A nanobody against a RusA family endonuclease

The chemical problem at this site was a mixed surface. A stretch of helix offered alanines, a leucine and glutamines, while the neighbouring loops set prolines and other nonpolar residues among charged ones. A binder had to cover the greasy parts without stranding polar groups away from water. The target was a RusA family crossover junction endodeoxyribonuclease from Cereibacter sphaeroides, and the binder was a 119-residue nanobody. All structures and outcomes here were computed, so they forecast binding and do not measure it.

Target sequence: MERPMQTISFTIPGKPFAWRRARSHGKIRFKDKATEAHEATLQAIALQHFPVPLEGPVKLTVRAVFKIPVSWSKKKAAALFGRPHTQKPDLSNLIKHVEDGLNRIAWVDDGQIAKYGESEKVWGDKDEMIVWVEPQS

Starting nanobody: QVQLVESGGGLVQAGGSLRLSCAASGSISSIYRMGWYRQAPGKQRELVATITSGGITAYADSVKGRFTISRDNAKNTVYLQMNSLKPEDTAVYYCRHVDLLSGSVDNYWGQGTQVTVSS

Modelled complex:
């Protein structure tokens, strides 16, 4: 009997990390150490939520929260809370970091991501990234 | 085809330790996930700890800091070191192997080993 599909969500603490182009040395391509470290953290947290990778199509949604600097005025902080973050890094690269990092963890291959949900990049009171993965039938 | 043999279960007093082993044999791929699940009477089987072929680990909150998963690639064996055992850890512990190389998910389970923690 098929179970109802459920959205799986989890939070990655810390400053949202964006995809970076792999570096090359001759014919060999490799990831920088920061990318490797952030991928490992993403994978370890996600692994708790996916007993096995999903095999069918999925919808991916990402919300990136950037902490309002404490050095900014209280007035500016209040005006920005929950509002769009319009500085680097790009939302598309934040999403791509999740896509690449969760291969063989949340899904078998990121080609399974057939839909994006309403994703956003906002200011808030702490750095975090929230990820939703919804199986699509 | 993968066969899994668990060992190391038994009876132990609360506060004690046990080390479970799971030896995998057969057609072991280079890309896989192995782990330990447990099932207490009347409860659903739950994840305890898992490790990927790349070395990434995850633990259930109830065992973090007490249990450690590790592997010996030369022997295709995964271990679960269980310290500071509690009566609530009493369960049948199952080894699971998930083959991920084929582009699909192929699951294999062991027959389980009983762990009983007395107060």

Residues are numbered sequentially along each chain, not by an antibody convention. At the outset, the binder's CDR2 lay against the target helix from Ala40 to Gln48, CDR3 met the target loop at Val52, Pro53 and Glu55, and CDR1 reached both that loop and the one bearing Arg104. Each step made one or more swaps in the template, meaning the best design so far, and was judged against it.

1. With R33F in CDR1 and A58F in CDR2, predicted affinity fell sharply. The binder's Arg33 had rested on target Leu47 and Pro53 and hydrogen-bonded to the backbone of Phe50, Pro51, Arg104 and Ile105, while its Ala58 had sat against target Leu47 and Gln48. The variant could not be placed reliably on the target. Phenylalanine cannot replace arginine's hydrogen bonds, and a ring at 58 may have crowded the helix, but the pair did not separate these explanations. The template was unchanged.

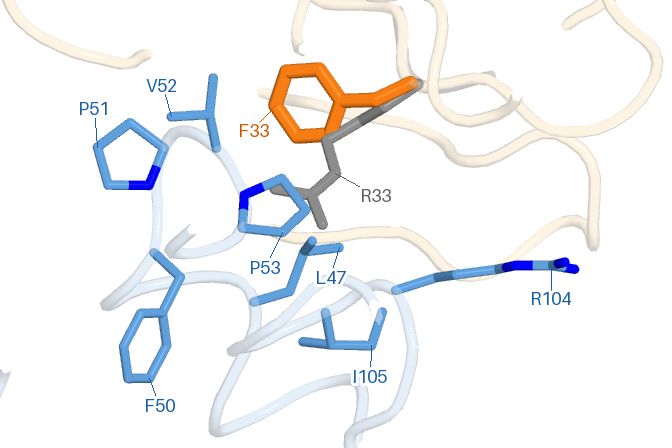
R33F laid onto the earlier design's pose, with the old side chain in gray, the new one in orange and target residues, including Leu47, Phe50, Pro53 and Arg104, in blue. These views use one predicted model apiece and draw its polar contacts as dashes; only those that persist from model to model count as bonds in the text.

2. Y32N, in CDR1, raised predicted affinity. Neither the tyrosine nor the asparagine made a lasting contact with the target, so the contacts did not explain the gain. A smaller polar residue may have changed how the loop presented its neighbours. Asn32 entered the template.

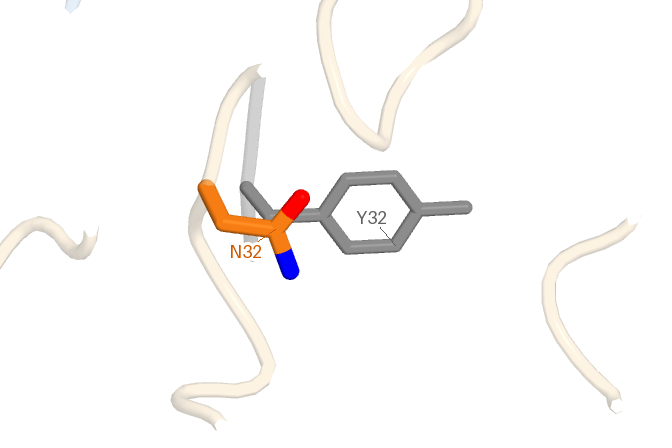
Y32N, with no target residue near enough to be drawn.

3. The predicted effect of V105N, in CDR3, was strongly negative. The binder's Val105 had nestled against target Val52, Pro53 and Glu55. Asparagine hydrogen-bonded to the Pro53 backbone and to Glu55, the latter through its own main chain as well, but kept nonpolar contact only with Glu55. An amide must shed water to enter an interface, and the new bonds perhaps did not repay that cost beside a largely nonpolar patch. Valine stayed.

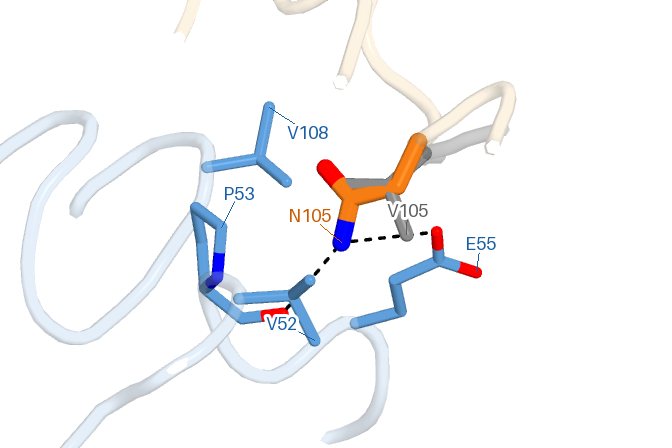
V105N beside target Val52, Pro53, Glu55 and Val108.

4. Predicted affinity rose with D99Q, also in CDR3. The binder's residue 99 had no persistent target contact in either form. Nearby, however, the backbone of its Val105 gained a hydrogen bond to target Glu55, and its Leu100 came away from target Pro53. Replacing a charged carboxylate with a longer, neutral amide may have let the loop settle differently. Gln99 was carried forward alongside Asn32.

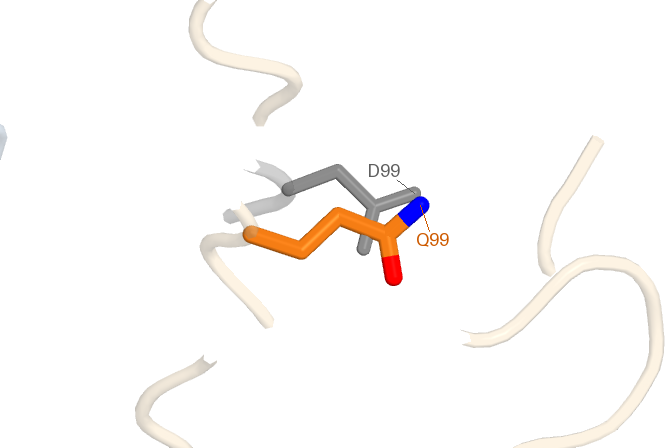
D99Q, with no target residue close enough to appear.

5. R33Q, in CDR1, brought a steep fall in predicted affinity. The template's arginine lay on target Leu47 and Pro53 and bonded to the backbone of Phe50, Arg104 and Ile105; with glutamine, no dependable binding pose emerged. Glutamine can donate hydrogen bonds, but it is shorter and uncharged, and probably could not bridge the two target loops as a guanidinium group did. Arg33 was retained.

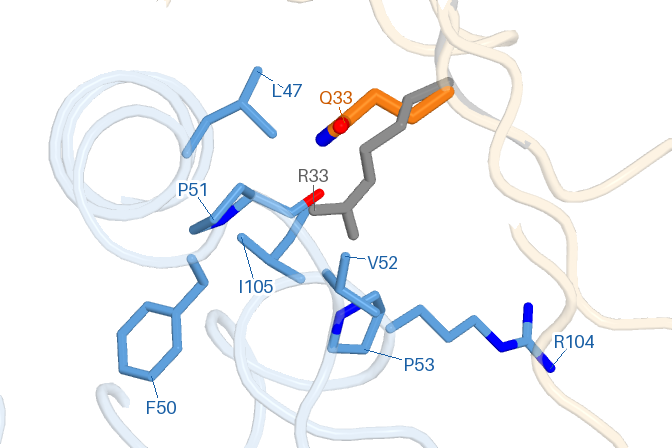
R33Q superposed on the earlier design's pose, near target Leu47, Phe50, Pro53, Arg104 and Ile105.

6. R96P, at the base of CDR3, left predicted affinity essentially level. The binder's Arg96 had only grazed target Pro51 and Val52, and proline made no steady contact. Elsewhere, binder Asn32 gained a hydrogen bond to the target Arg104 backbone, and binder Arg33 and Asn107 met target Val52. Meanwhile binder Ile31 left target Arg104, and binder Ala58 left target Gln48. These shifts apparently balanced out, and the swap was not adopted.

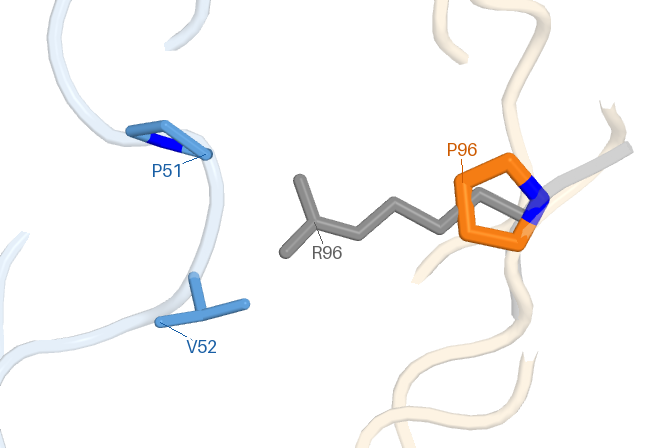
R96P next to target Pro51 and Val52.

7. When I56V and A58T were made together in CDR2, the predicted effect was heavily negative. The binder's Ile56 had covered target Ala40, Gln43 and Ala44, with Ala58 further along the helix at Leu47 and Gln48. The variant's position on the target became uncertain. Valine shortens the nonpolar reach, while threonine adds a branch and a hydroxyl where a methyl had sufficed. Either could have unseated the loop, and neither was kept.

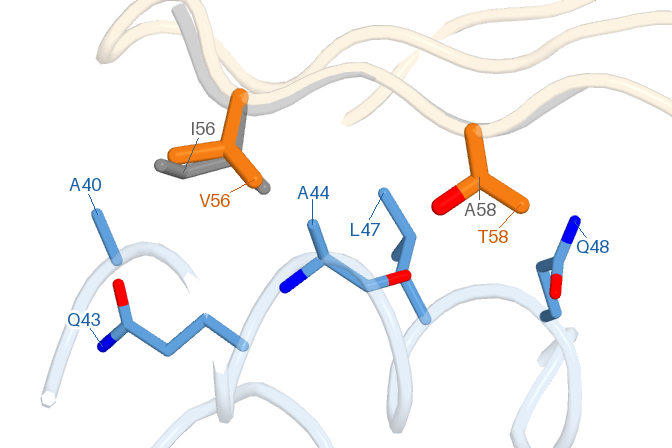
I56V and A58T laid onto the earlier design's pose, against target Ala40, Gln43, Ala44, Leu47 and Gln48.

8. V105A and N107S, both in CDR3, together lifted predicted affinity. The binder's Ala105 kept valine's contact with target Pro53 and its backbone hydrogen bond to Glu55, while giving up side-chain packing on Val52 and Glu55. Binder Ser107 brushed target Val52, where asparagine had made no regular contact. Binder Leu100 returned to target Pro53, and binder Ile56 reached target Leu47, although Ala58 lost target Gln48. Smaller side chains may have let CDR3 seat better, but neither swap could be credited alone. The result also suggested that the trouble in step 3 lay more in asparagine's polarity or shape than in lost packing. Both swaps joined the template.

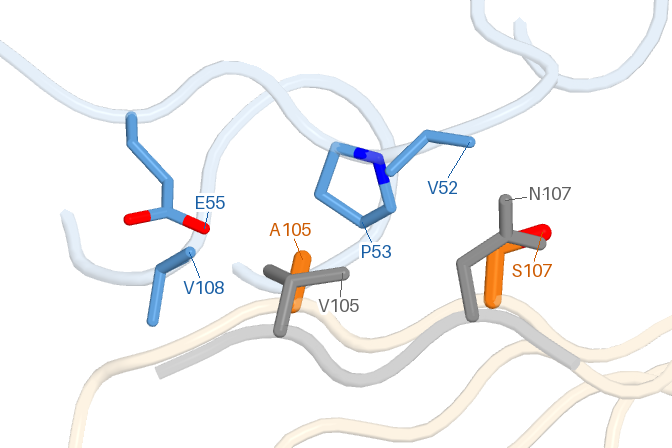
V105A and N107S near target Val52, Pro53, Glu55 and Val108.

9. For R33W, in CDR1, predicted affinity dropped a long way. The binder's arginine by now leaned on target Ile105 as well as Leu47 and Pro53, and still bonded to the backbone of Phe50, Arg104 and Ile105. Tryptophan yielded no trustworthy pose. Its indole offers ample surface, but a rigid ring with a lone NH was presumably a poor substitute for a flexible chain ending in several donors. The template kept its arginine.

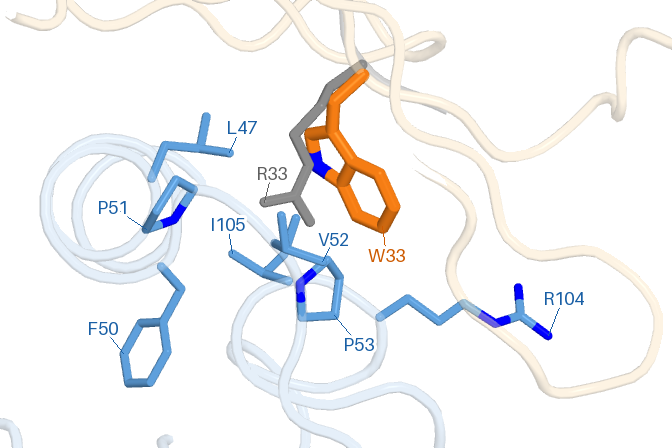
R33W overlaid on the earlier design's pose, among target Leu47, Phe50, Pro53, Arg104 and Ile105.

10. R33H, at the same position, had a large negative predicted effect. Arginine's packing and backbone bonds again gave way to a complex that could not be modelled with confidence. Histidine is short and usually neutral. Taken with glutamine and tryptophan, it implied that a hydrogen-bond donor alone was not enough, and that reach, geometry and perhaps charge mattered too. The swap was discarded.

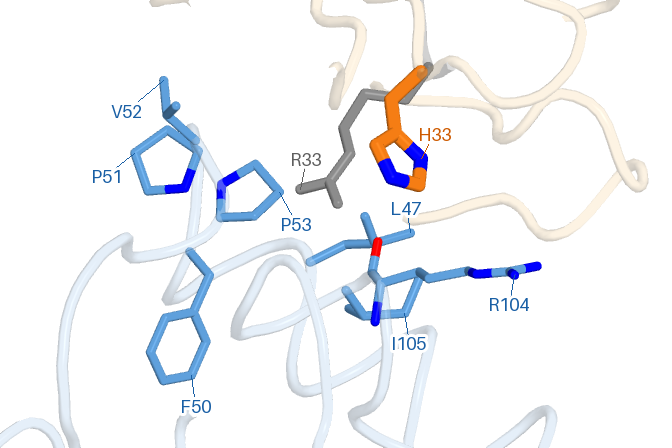
R33H placed on the earlier design's pose, with target Leu47, Phe50, Pro53, Arg104 and Ile105 around it.

11. Pairing T50G with I56H in CDR2 lowered predicted affinity greatly. The binder's Thr50 had pressed on target Leu47, and glycine lost that contact. Binder His56 still touched target Ala40 and formed a hydrogen bond to Gln43, but isoleucine's packing on Gln43, Ala44 and Leu47 was gone. Both swaps thus uncovered the target's leucine, a plausible cause of the loss, though their shares were unknown. The template stood.

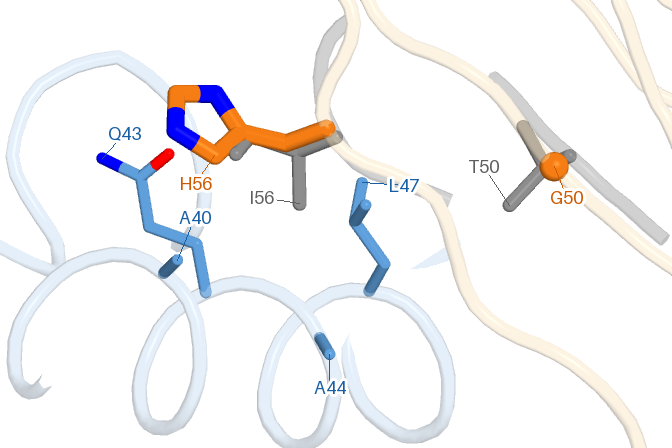
I56H and T50G facing target Ala40, Gln43, Ala44 and Leu47.

12. Y59N, at the end of CDR2, made no appreciable difference to predicted affinity. Tyrosine and asparagine alike only skimmed target Gln48, so the aromatic ring seemed to contribute little at this rim of the interface. Tyr59 remained in the binder.

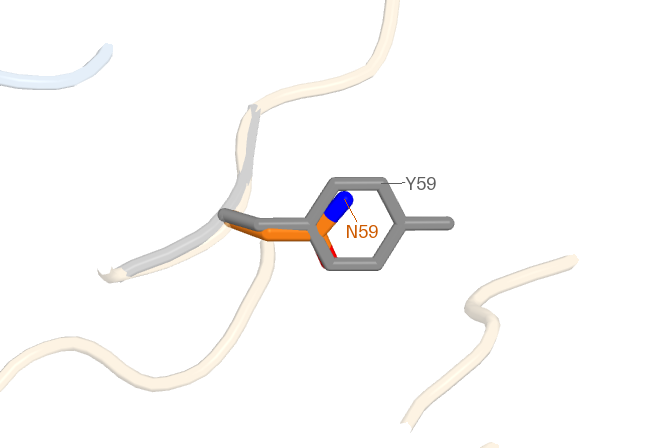
Y59N, with no target residue within drawing range.

13. After T52G in CDR2 and V98T in CDR3, predicted affinity was far lower. Glycine removed the contact between binder Thr52 and target Leu47. Binder Thr98 preserved valine's packing on target Val52 and added a hydrogen bond to the Pro51 backbone. As in step 11, a glycine had taken cover from the target's leucine and may have loosened CDR2, but a hydroxyl beside a nonpolar patch could also have been costly. Neither swap was taken up.

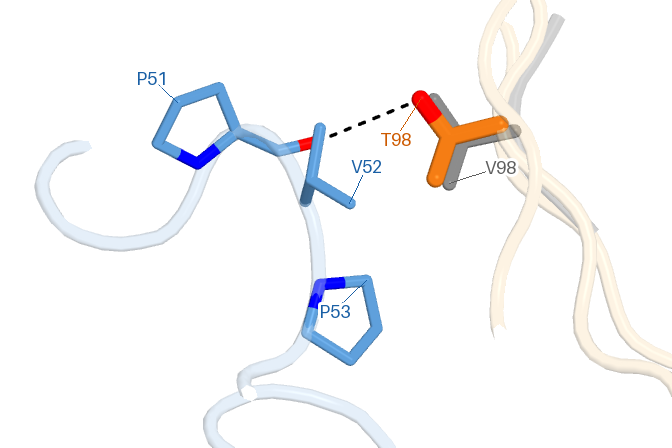
V98T beside target Pro51, Val52 and Pro53.

14. The predicted effect of I56F, in CDR2, was negative. Phenylalanine still lay on target Ala40 and Gln43 but lost isoleucine's contacts with Ala44 and Leu47. With no other swap involved, this suggested that being hydrophobic was not sufficient here: a flat ring apparently followed the helix less well than a branched aliphatic chain. The binder kept Ile56.

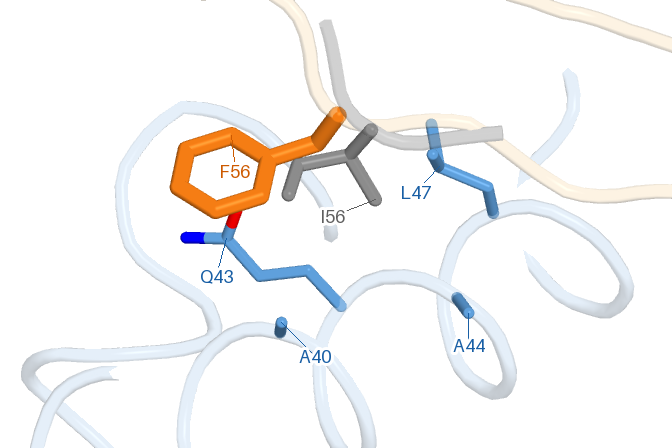
I56F against target Ala40, Gln43, Ala44 and Leu47.

15. With R96L, at the base of CDR3, predicted affinity held about steady. Leucine packed on target Pro51, which arginine had scarcely reached, and the binder's framework Tyr37 joined it there. Binder Asn32 and Arg33 gained hydrogen bonds to the target backbone at Arg104 and Pro51, respectively. Against this, binder Ile31 lost target Arg104 and binder Leu100 lost target Pro53. Contacts seemed to have been traded for no net benefit, and the template did not change.

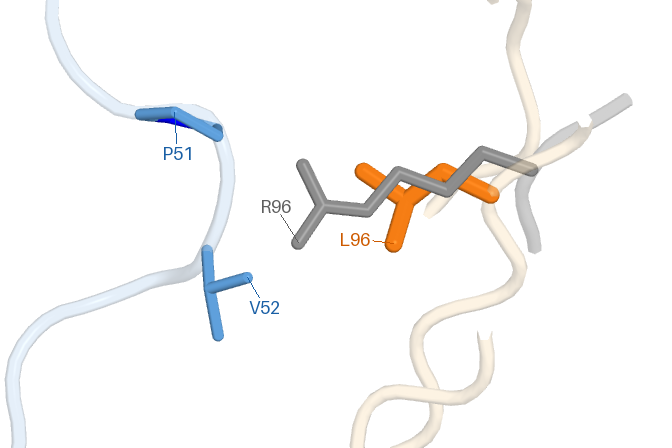
R96L alongside target Pro51 and Val52.

16. R96H, at that same position, was likewise about neutral for predicted affinity. Histidine also rested on target Pro51, and binder Asn32 and Arg33 made the same new backbone bonds. The binder's Ile31, Arg33 and Ile56 gave up packing on target Arg104, Ile105 and Leu47, respectively. Since arginine, proline, leucine and histidine all fared similarly, position 96 appeared permissive. Arginine was left in place.

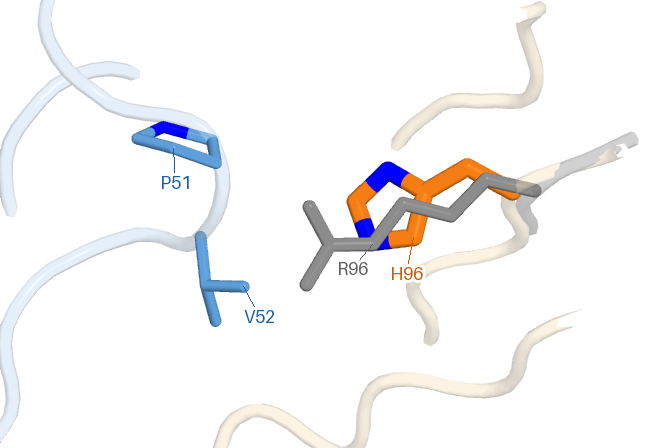
R96H near target Pro51 and Val52.

17. Predicted affinity declined with I31V in CDR1 and S104P in CDR3. The binder's Val31 touched target Arg104 just as isoleucine had. Binder Pro104 packed on target Glu55, where serine had only glanced off Glu55 and Val108. Elsewhere, binder Arg33 lost its packing on target Ile105, and binder Leu100 slipped off target Pro53. Proline may have constrained CDR3 unhelpfully, but the shorter side chain at 31 could not be ruled out. Both swaps were set aside.

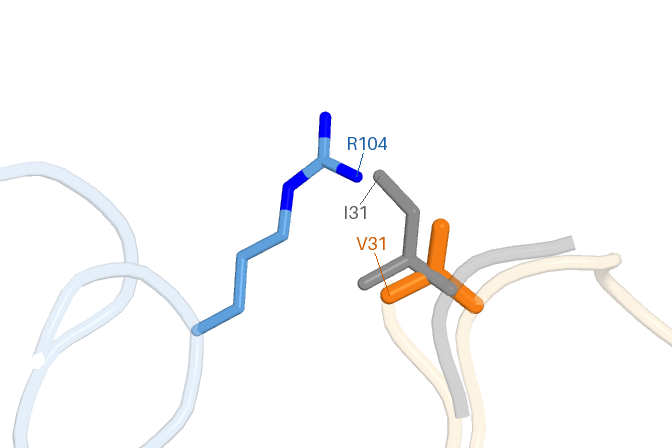
I31V next to target Arg104.

The best design was the template from step 8, carrying Y32N, D99Q, V105A and N107S. Its predicted affinity was far above that of the start, and its interface was modelled with confidence.

Final nanobody: QVQLVESGGGLVQAGGSLRLSCAASGSISSINRMGWYRQAPGKQRELVATITSGGITAYADSVKGRFTISRDNAKNTVYLQMNSLKPEDTAVYYCRHVQLLSGSADSYWGQGTQVTVSS

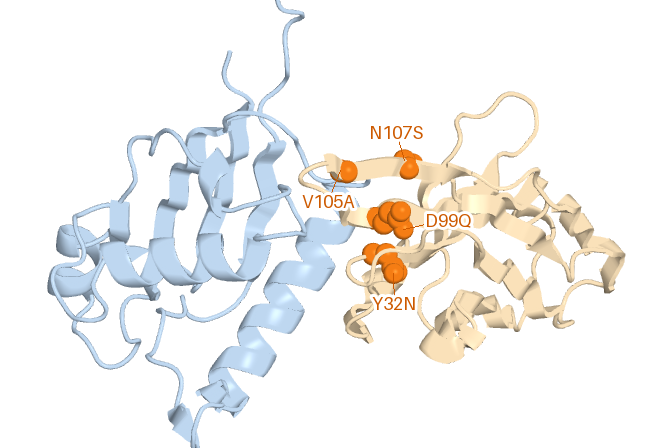
The whole final complex, with the target in pale blue, the binder in pale orange and side chains that differ from the start as orange spheres.

Above all, the predictions favored arginine at binder position 33, lying across target Leu47, Pro53 and Ile105 and bonding to the backbone of both loops. Along the target helix they favored the branched aliphatic Ile56, with the binder's compact Thr50, Thr52 and Ala58 covering target Leu47 and its own framework Leu47 meeting target Gln48. The support for positions 50, 52 and 58 came only from paired swaps.

On the target loops, the favored design used nonpolar binder side chains: Ile31 on Arg104, Val98 on Val52, and Leu100 on Pro53, Arg104 and Val108. Position 105 suited a small nonpolar residue that touched target Pro53 and left its backbone to bond with Glu55. Asn32 and Gln99 were preferred in the binder despite making no steady contact, Ser107 came with Ala105, and positions 59 and 96 tolerated the changes tried. The predictions argued against replacing Arg33, putting a ring at 56, cutting the CDR2 threonines back to glycine, or bringing polar side chains onto the nonpolar patches for the sake of an extra hydrogen bond.